Substitutions in a minibinder against a bacterial DUF4188 domain-containing protein

The binder covers a largely hydrophobic surface of the DUF4188 domain-containing protein, formed by an aromatic loop, a helical stretch and the adjoining strands.

Target sequence: MAKINKNRITSVADKDFVVFLIGMRINNWFAIHHWLPVFLAMGKMLPELYKNPDLGFKSYEMGFGRTIILIQYWENTDKLIAYAKAKDSEHLPAWKAFNKAAMKTSAVGIWHETYVIDKSKTENIYVNMPPFGFGKVGEIQPAQGKRNSAAQRLGE

Starting binder, 65 residues: HERALRRAYRNLQRALRRTFDYQVQNGVEDIEEDPELQRLIREVPTAHRRFKRASDRAARARAAQ

A model of the two together, with the target as the first chain:
């Protein structure tokens, strides 16, 4: 069983950051020859980021279903963009295959969304959770007193 | 039949998640250099075939009603 924090906690950001959502949707489960390479390519993109913190990647979470989502936390947009450009310039098969997947067939969809976060306009809460999401990035604090409610955590 | 279909679907998803988690957690960038990752990847087509068969059986059962 994963180690959980049994307290009610929040993770406080000391600077602005980026949430990058990237993923794929398996539109036709029977077309495994179209979607399996895309899935493997998505997995290949993460190991280098995990080993090289100077690239600006902080952590990820993965949601799994027909639509597969990676939630990534990045230091800033400059580092995220520089990484994407470097991989595109290197013509790495995994990056290239992922970005071109939907151009070849409708059996798989790809997507991403980038959100630049003002640290003062965010809040989070974790109860009986292992390290998760932004809780792996910011500074853990008790969710009590001046941090007890979502409105208080948002500065409202 | 619907129960079997849901089970086959979950097994396929589990095979995919194991493969992804292994690749990321062990820092594998070259599949051809990691026999365990190769094994996990091979389990995906197997689970997919079982899912496809379960899907076909459920469809036939619905058509027979």
């Amino acid at each position: 069983m994963a180690k959980i924090n049994k307290n009610r906690i929040t993770s406080v950001a000391d600077k602005d950051f980026v949430v990058f959502l990237i993923g794929m949707r398996i539109n036709n489960w029977f077309a495994i020859h179209h979607w399996l390479p895309v899935f493997l390519a998505m997995g290949k993109m993460l190991p280098e980021l995990y080993k090289n913190p100077d690239l600006g990647f902080k952590s990820y979470e993965m949601g799994f279903g027909r639509t597969i989502i990676l939630i990534q936390y990045w230091e800033n947009t400059d580092k995220l963009i520089a990484y994407a450009k470097a991989k595109d310039s290197e013509h790495l098969p995994a990056w290239k295959a992922f970005n071109k997947a939907a151009m070849k067939t409708s059996a798989v969809g790809i997507w991403h969304e980038t959100y630049v976060i003002d640290k003062s306009k965010t809040e989070n809460i974790y109860v009986n959770m292992p390290p998760f999401g932004f809780g792996k990035v910011g500074e853990i604090q008790p969710a009590q007193g001046k941090r007890n409610s979502a409105a208080q955590r948002l500065g409202e | 039949h619907e129960r079997a279909l849901r089970r086959a679907y979950r097994n396929l998803q589990r095979a995919l998640r194991r493969t992804f988690d292994y690749q990321v957690q062990n820092g594998v960038e070259d599949i051809e250099e990691d026999p365990e990752l190769q094994r996990l990847i091979r389990e995906v087509p197997t689970a997919h075939r079982r899912f496809k068969r379960a899907s076909d059986r459920a469809a036939r059962a619905r058509a027979a009603q």

The binder has two helices joined by a loop. Helix 1 lies across the target's Trp29, Phe39, Tyr60 and Phe64, the loop reaches its Lys51, and helix 2 covers its Phe30, Ile32 and Leu36. All structures and changes in binding described here are predictions, not measurements. Each candidate is compared with the parent sequence, the best design up to that point.

1. Y9I with V44W is predicted to be harmful. In the parent sequence, binder Tyr9 rests on target Trp29 and binder Val44 on target Leu36, but the candidate has no reliable binding pose. Lost aromatic contact or crowding by tryptophan could be responsible.

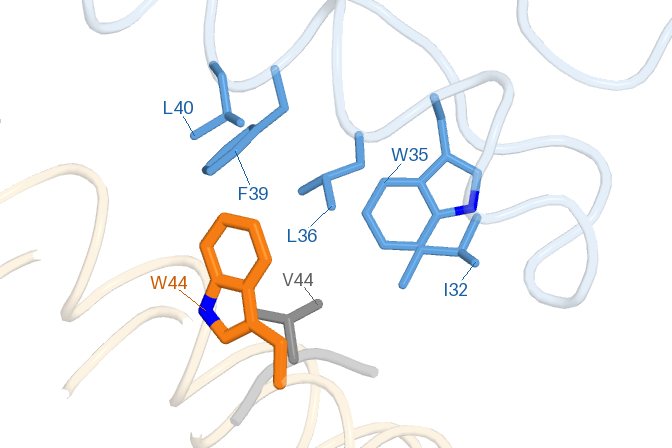
V44W near target Trp35, Leu36 and Leu40, with the old side chain gray, the new one orange and target residues blue. These views use one predicted model apiece and draw its polar contacts as dashes; the description keeps to bonds found in a majority of the models.

2. Q23E gives a predicted loss. Binder Gln23 lies against target Gly43 and Lys44, and with glutamate the complex cannot be modelled confidently. Despite the nearby lysine, a charge may be costly to bury here.

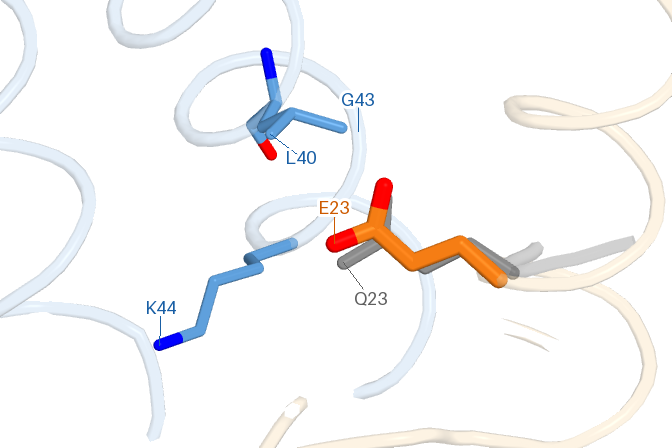
Q23E beside target Leu40, Gly43 and Lys44.

3. The predicted effect of E29L is positive, and it is carried forward. Both side chains only graze target Pro47 and Glu48 from the binder's loop, so contacts do not explain the gain. Removing a negative charge near that target glutamate may help.

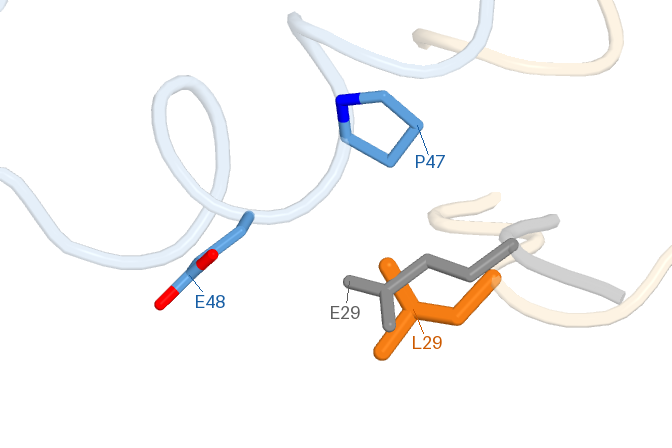
E29L beside target Pro47 and Glu48.

4. Q25L with V44A scores below the parent sequence and yields no dependable pose. Binder Gln25 only brushes target Tyr60, whereas binder Val44 sits on target Leu36. Alanine may leave a gap there, although the two effects cannot be separated.

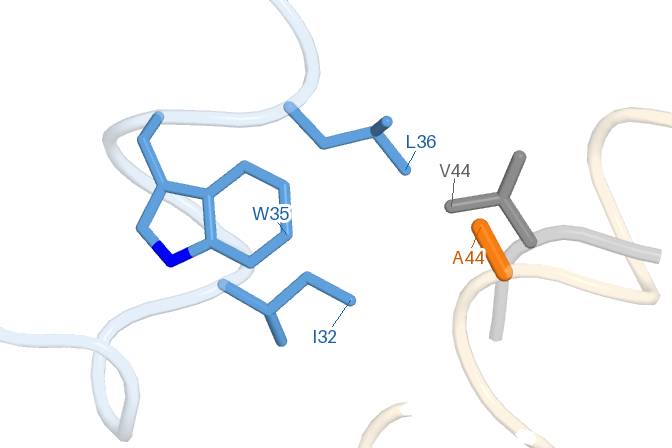
V44A near target Ile32, Trp35 and Leu36.

5. Q13K with P45Y produces a large predicted gain, and both are kept. Binder Lys13 lies on target Phe64, which the glutamine hardly reaches in the parent sequence. In helix 2, tyrosine replaces a proline that skims target Ile32, and covers the target's Ile32, His33 and Leu36. Added nonpolar contact and a more regular helix may both contribute.

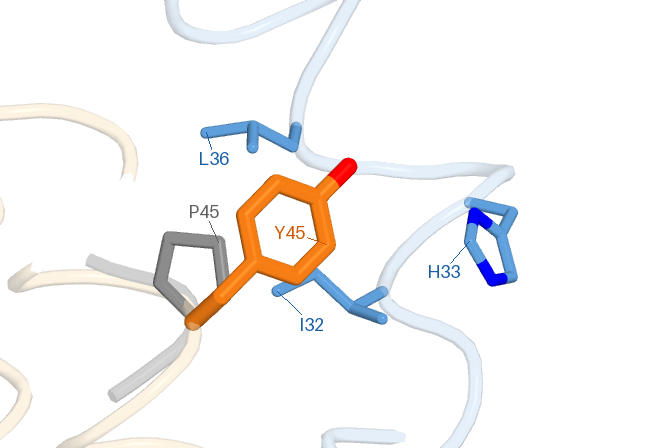
P45Y with target Ile32, His33 and Leu36.

6. Together, T19V, Q23M, G27E and F51Y are predicted to be helpful and enter the parent sequence. Binder Met23 gives up glutamine's hydrogen bond to the target Leu40 backbone but lies along target Gly43 and Lys44. Binder Glu27 meets target Lys51, and binder Leu29 settles onto target Pro47 and Glu48. Binder Val19 remains peripheral, and binder Tyr51 keeps the contacts with target Trp29 and Phe30. A better seated loop may explain the gain.

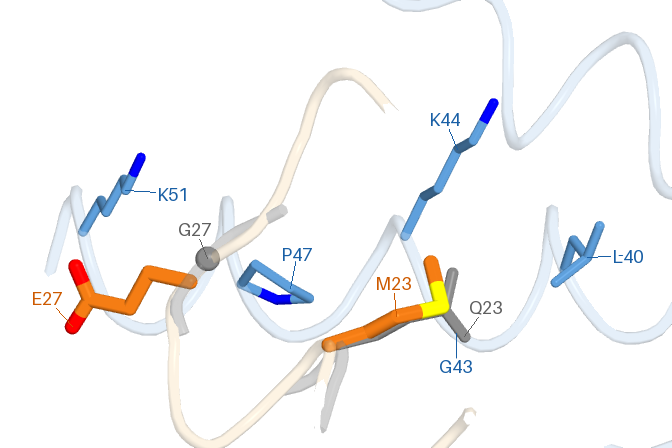
Q23M and G27E near target Gly43, Lys44, Pro47 and Lys51.

7. L16D, R17I, L29G and I41K bring a large predicted loss, with no credible pose. The substitutions remove binder Leu16 from among target Trp29, Trp35, Phe39 and Phe64, Arg17 from target Met62 and Phe64, Leu29 from target Pro47, and Ile41 from target Leu40. Placing charges on hydrophobic surface is a plausible cause.

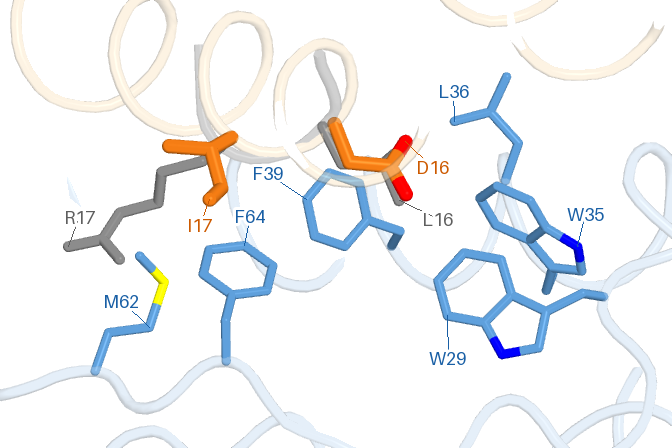
L16D and R17I with target Trp29, Trp35, Phe39, Met62 and Phe64.

8. The predicted effect of L12K, M23L, E27G and H48A is strongly negative. Binder Lys12 still touches target Trp29, but binder Leu23 loses target Lys44 and binder Gly27 loses target Lys51. Alanine cannot make binder His48's hydrogen bonds to the backbone of target Trp29 and Phe30. Both helices and the loop thus give up contacts.

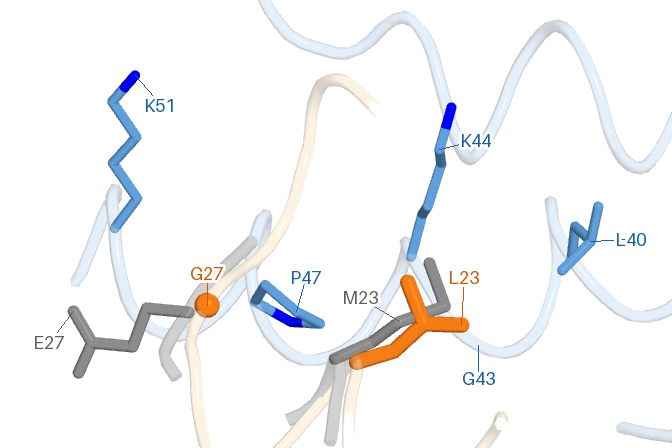
M23L and E27G near target Gly43, Lys44, Pro47 and Lys51.

9. L16Y, V19N, L29M and Y45W score far below the parent sequence, and the pose becomes uncertain. Tyrosine may be too bulky for the aromatic pocket around binder Leu16. The other substitutions alter residues facing target Leu40, Pro47 and Ile32, so the cause is unresolved.

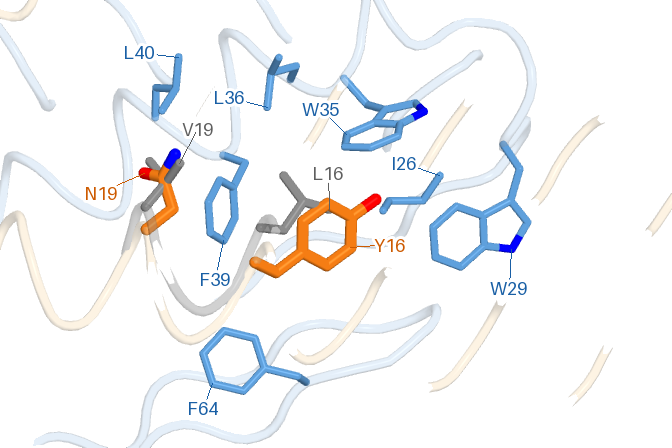
L16Y and V19N with target Trp29, Trp35, Phe39, Leu40 and Phe64.

10. Q25E, E27L, K52R and S55A give a predicted gain and are all retained. Where glutamate meets only target Lys51, binder Leu27 lies against the target's Pro47, Tyr50 and Lys51, and its backbone hydrogen-bonds to that lysine. Binder Glu25 makes no lasting contact, while binder Arg52 and Ala55 stay on target Phe30. The leucine is the likeliest contributor, although it is not tested alone.

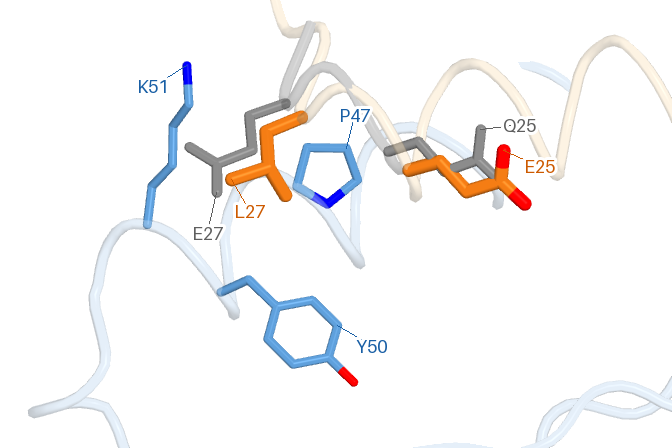
E27L and Q25E, with target Pro47, Tyr50 and Lys51.

11. L16F alone is predicted to be very harmful. The phenylalanine keeps leucine's contacts with target Trp29, Trp35, Phe39 and Phe64, and also reaches target Ile26 and Ile68. More contact is not a better fit here, perhaps because the rigid ring strains the pocket.

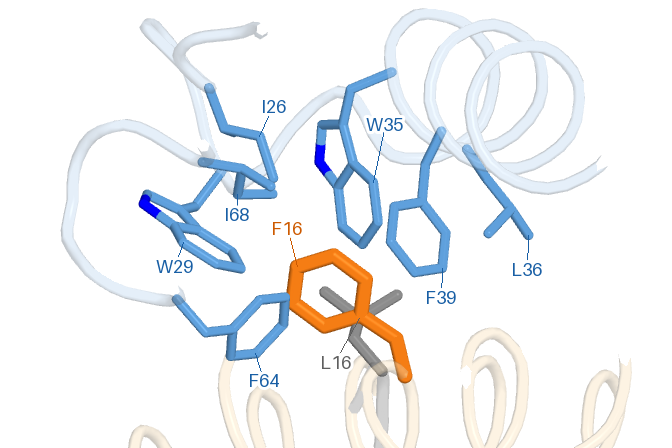
L16F among target Ile26, Trp29, Trp35, Phe39, Phe64 and Ile68.

12. A large predicted loss follows V24A, L27P, L29D and Y45F. Binder Ala24 keeps target Leu46 but no longer reaches target Tyr50 or Tyr60. Binder Pro27 loses target Pro47, Tyr50 and the hydrogen bond to Lys51, and binder Asp29 leaves target Pro47 and Glu48. Since binder Phe45 still covers target Ile32 and Leu36, the damage probably lies around the loop.

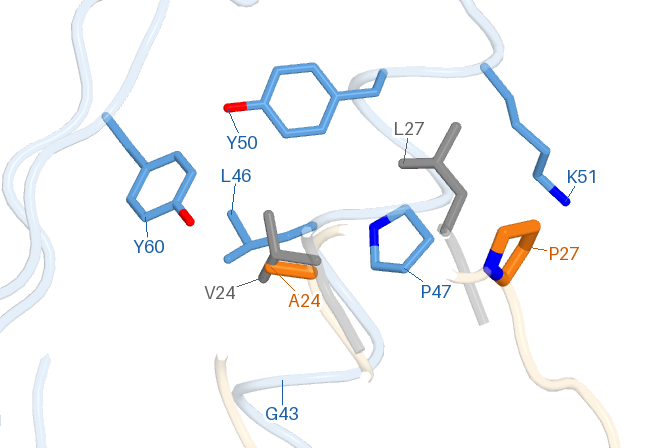
V24A and L27P near target Leu46, Pro47, Tyr50, Lys51 and Tyr60.

13. K13M with L29I has a negative predicted effect. Binder Met13 stays on target Trp29 but loses lysine's contact with target Phe64, including a hydrogen bond to its backbone, and binder Leu16 also slips off both rings. Binder Ile29 exchanges target Lys51 for Lys44. Helix 1 appears less well anchored.

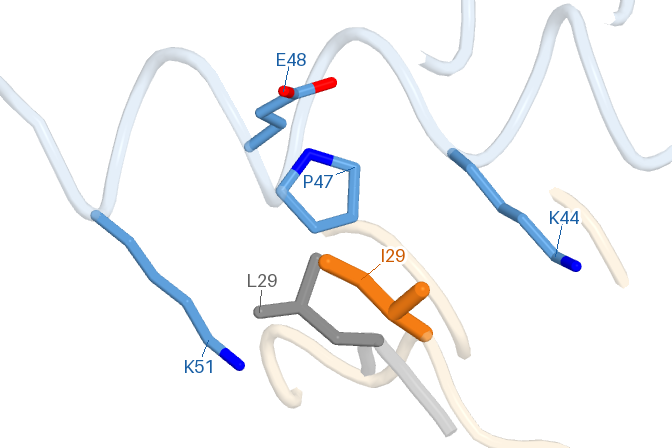
L29I near target Lys44, Pro47, Glu48 and Lys51.

14. M23Q is predicted to be harmless, with no real gain, so the parent sequence keeps methionine. Either side chain lies along target Gly43 and Lys44. This suggests that the improvement in candidate 6 owes little to Q23M.

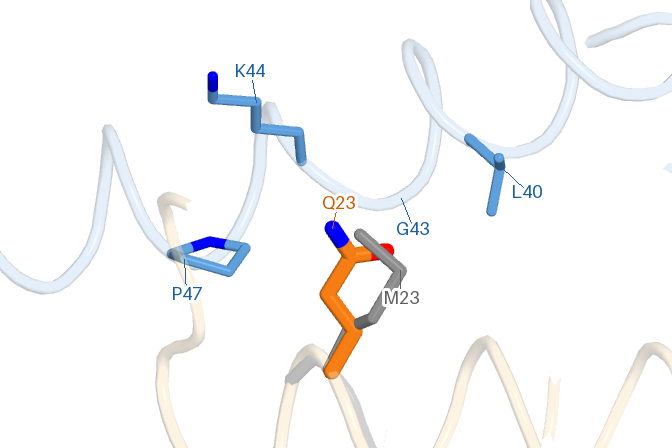
M23Q beside target Leu40, Gly43 and Lys44.

15. The combination of L16M, M23D, V28W and H48E scores far below the parent sequence. Binder Met16 preserves the pocket contacts, and binder Asp23 forms a salt bridge with target Lys44. However, binder Glu48 lacks histidine's hydrogen bonds to the target backbone, binder Trp28 finds no stable partner, and binder Leu27 detaches from target Lys51. The salt bridge apparently cannot offset these losses.

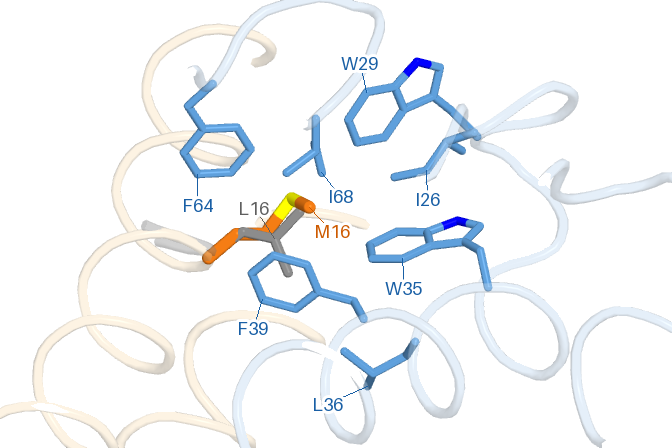
L16M among target Trp29, Trp35, Phe39 and Phe64.

16. V19T, L27P, L29E and Y51F are predicted to be very harmful. Binder Pro27 retains only target Pro47. Binder Glu29 trades leucine's nonpolar contacts for a backbone hydrogen bond to target Lys44 and comes close to target Glu90, where repulsion is likely. Binder Thr19 and Phe51 change little, which again points to the loop.

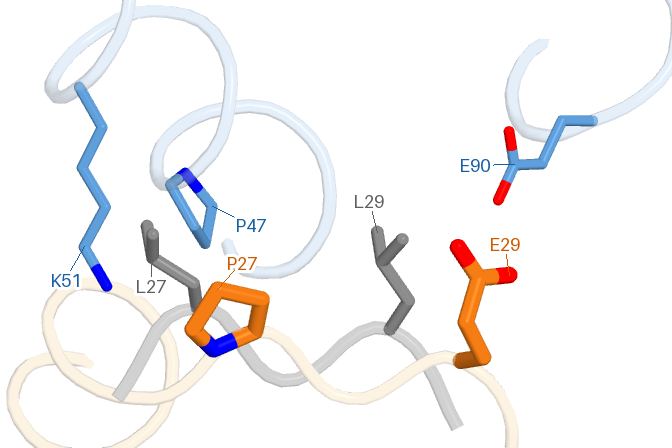
L29E and L27P near target Pro47, Lys51 and Glu90, with the old binder laid onto the new pose.

17. L16M, F20Y, V24I and Y51H score about level with the parent sequence and are not adopted. Binder Met16 again fills its pocket. Binder Tyr20 gains a hydrogen bond to the target Phe39 backbone but loses phenylalanine's contacts with target Leu46, Tyr60 and Leu70. Binder Ile24 keeps only target Leu46, and binder His51 only target Trp29. Gains and losses may cancel.

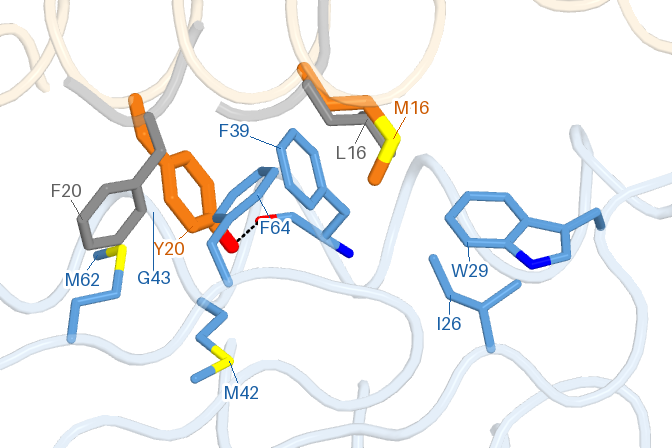
F20Y and L16M with target Trp29, Phe39, Gly43, Met62 and Phe64.

18. The predicted effect of Y9F with F20W is neutral, and the parent sequence stands. Binder Phe9 rests on target Trp29 as tyrosine does. Binder Trp20 occupies the same hydrophobic site as phenylalanine, adding target Met42 and a hydrogen bond to target Tyr60, while binder Lys13 loses its bond to target Phe64. The site seems to accept a larger ring without rewarding it.

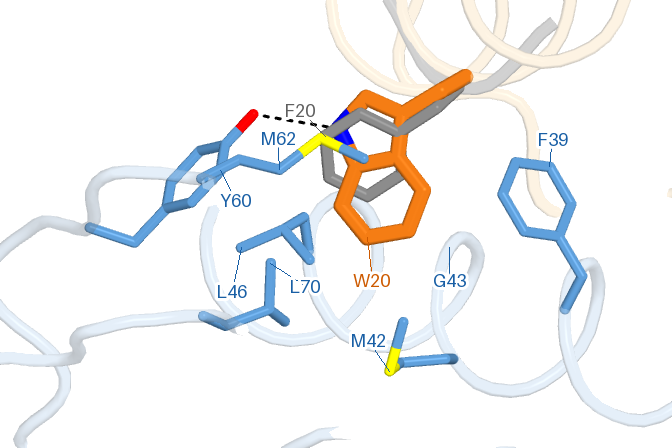
F20W among target Phe39, Met42, Leu46, Tyr60, Met62 and Leu70.

19. Y9Q, L12R, Y51H and R52F give a predicted loss. Binder Arg12 stays on target Trp29 and binder Phe52 on target Phe30, but binder Gln9 and His51 make no steady contact. Binder His48 also loses its hydrogen bonds to the target backbone. Weaker coverage of the target's aromatic loop is the probable cause.

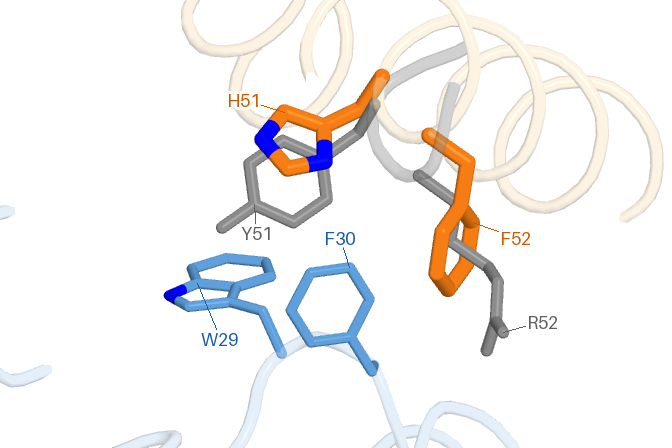
R52F and Y51H beside target Trp29 and Phe30.

Candidate 10 is the best design overall. It scores far above the starting binder, has a confidently predicted interface, and carries Q13K, T19V, Q23M, Q25E, G27L, E29L, P45Y, F51Y, K52R and S55A.

Final sequence: HERALRRAYRNLKRALRRVFDYMVENLVLDIEEDPELQRLIREVYTAHRRYRRAADRAARARAAQ

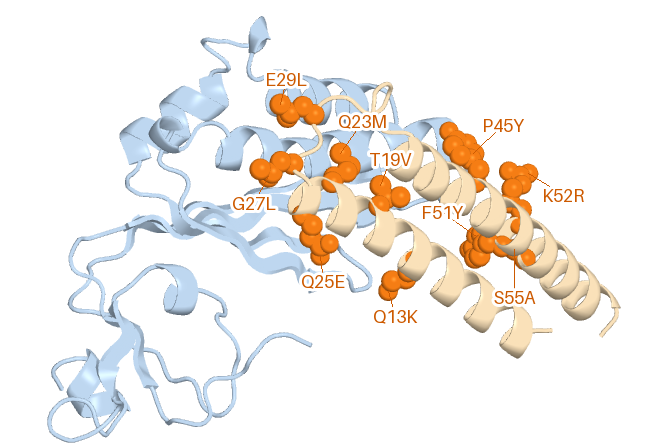
The final complex, with the target pale blue, the binder pale orange and side chains that differ from the start as orange spheres.

On helix 1, the predictions favor a leucine-sized residue at binder position 16, among target Trp29, Trp35, Phe39 and Phe64, and an aromatic ring at position 20, over target Phe39 and Met62. The favored design has lysine at 13 to engage target Phe64, valine at 24 against target Leu46 and Tyr60, and uncharged methionine or glutamine at 23.

In the binder's loop, they favor leucines at 27 and 29 against target Pro47 and Lys51. On helix 2, they favor an aromatic residue at 45 over target Ile32 and Leu36, and histidine at 48 to hydrogen-bond to the target backbone. Binder rings at 9 and 51 cover target Trp29. Many of these preferences rest on substitutions made together.

The clearest things to avoid are phenylalanine at binder position 16 and glutamate at 23 or 29. Proline at 27, replacement of His48 and replacement of Val44 also accompany predicted losses, though only in combination with other substitutions.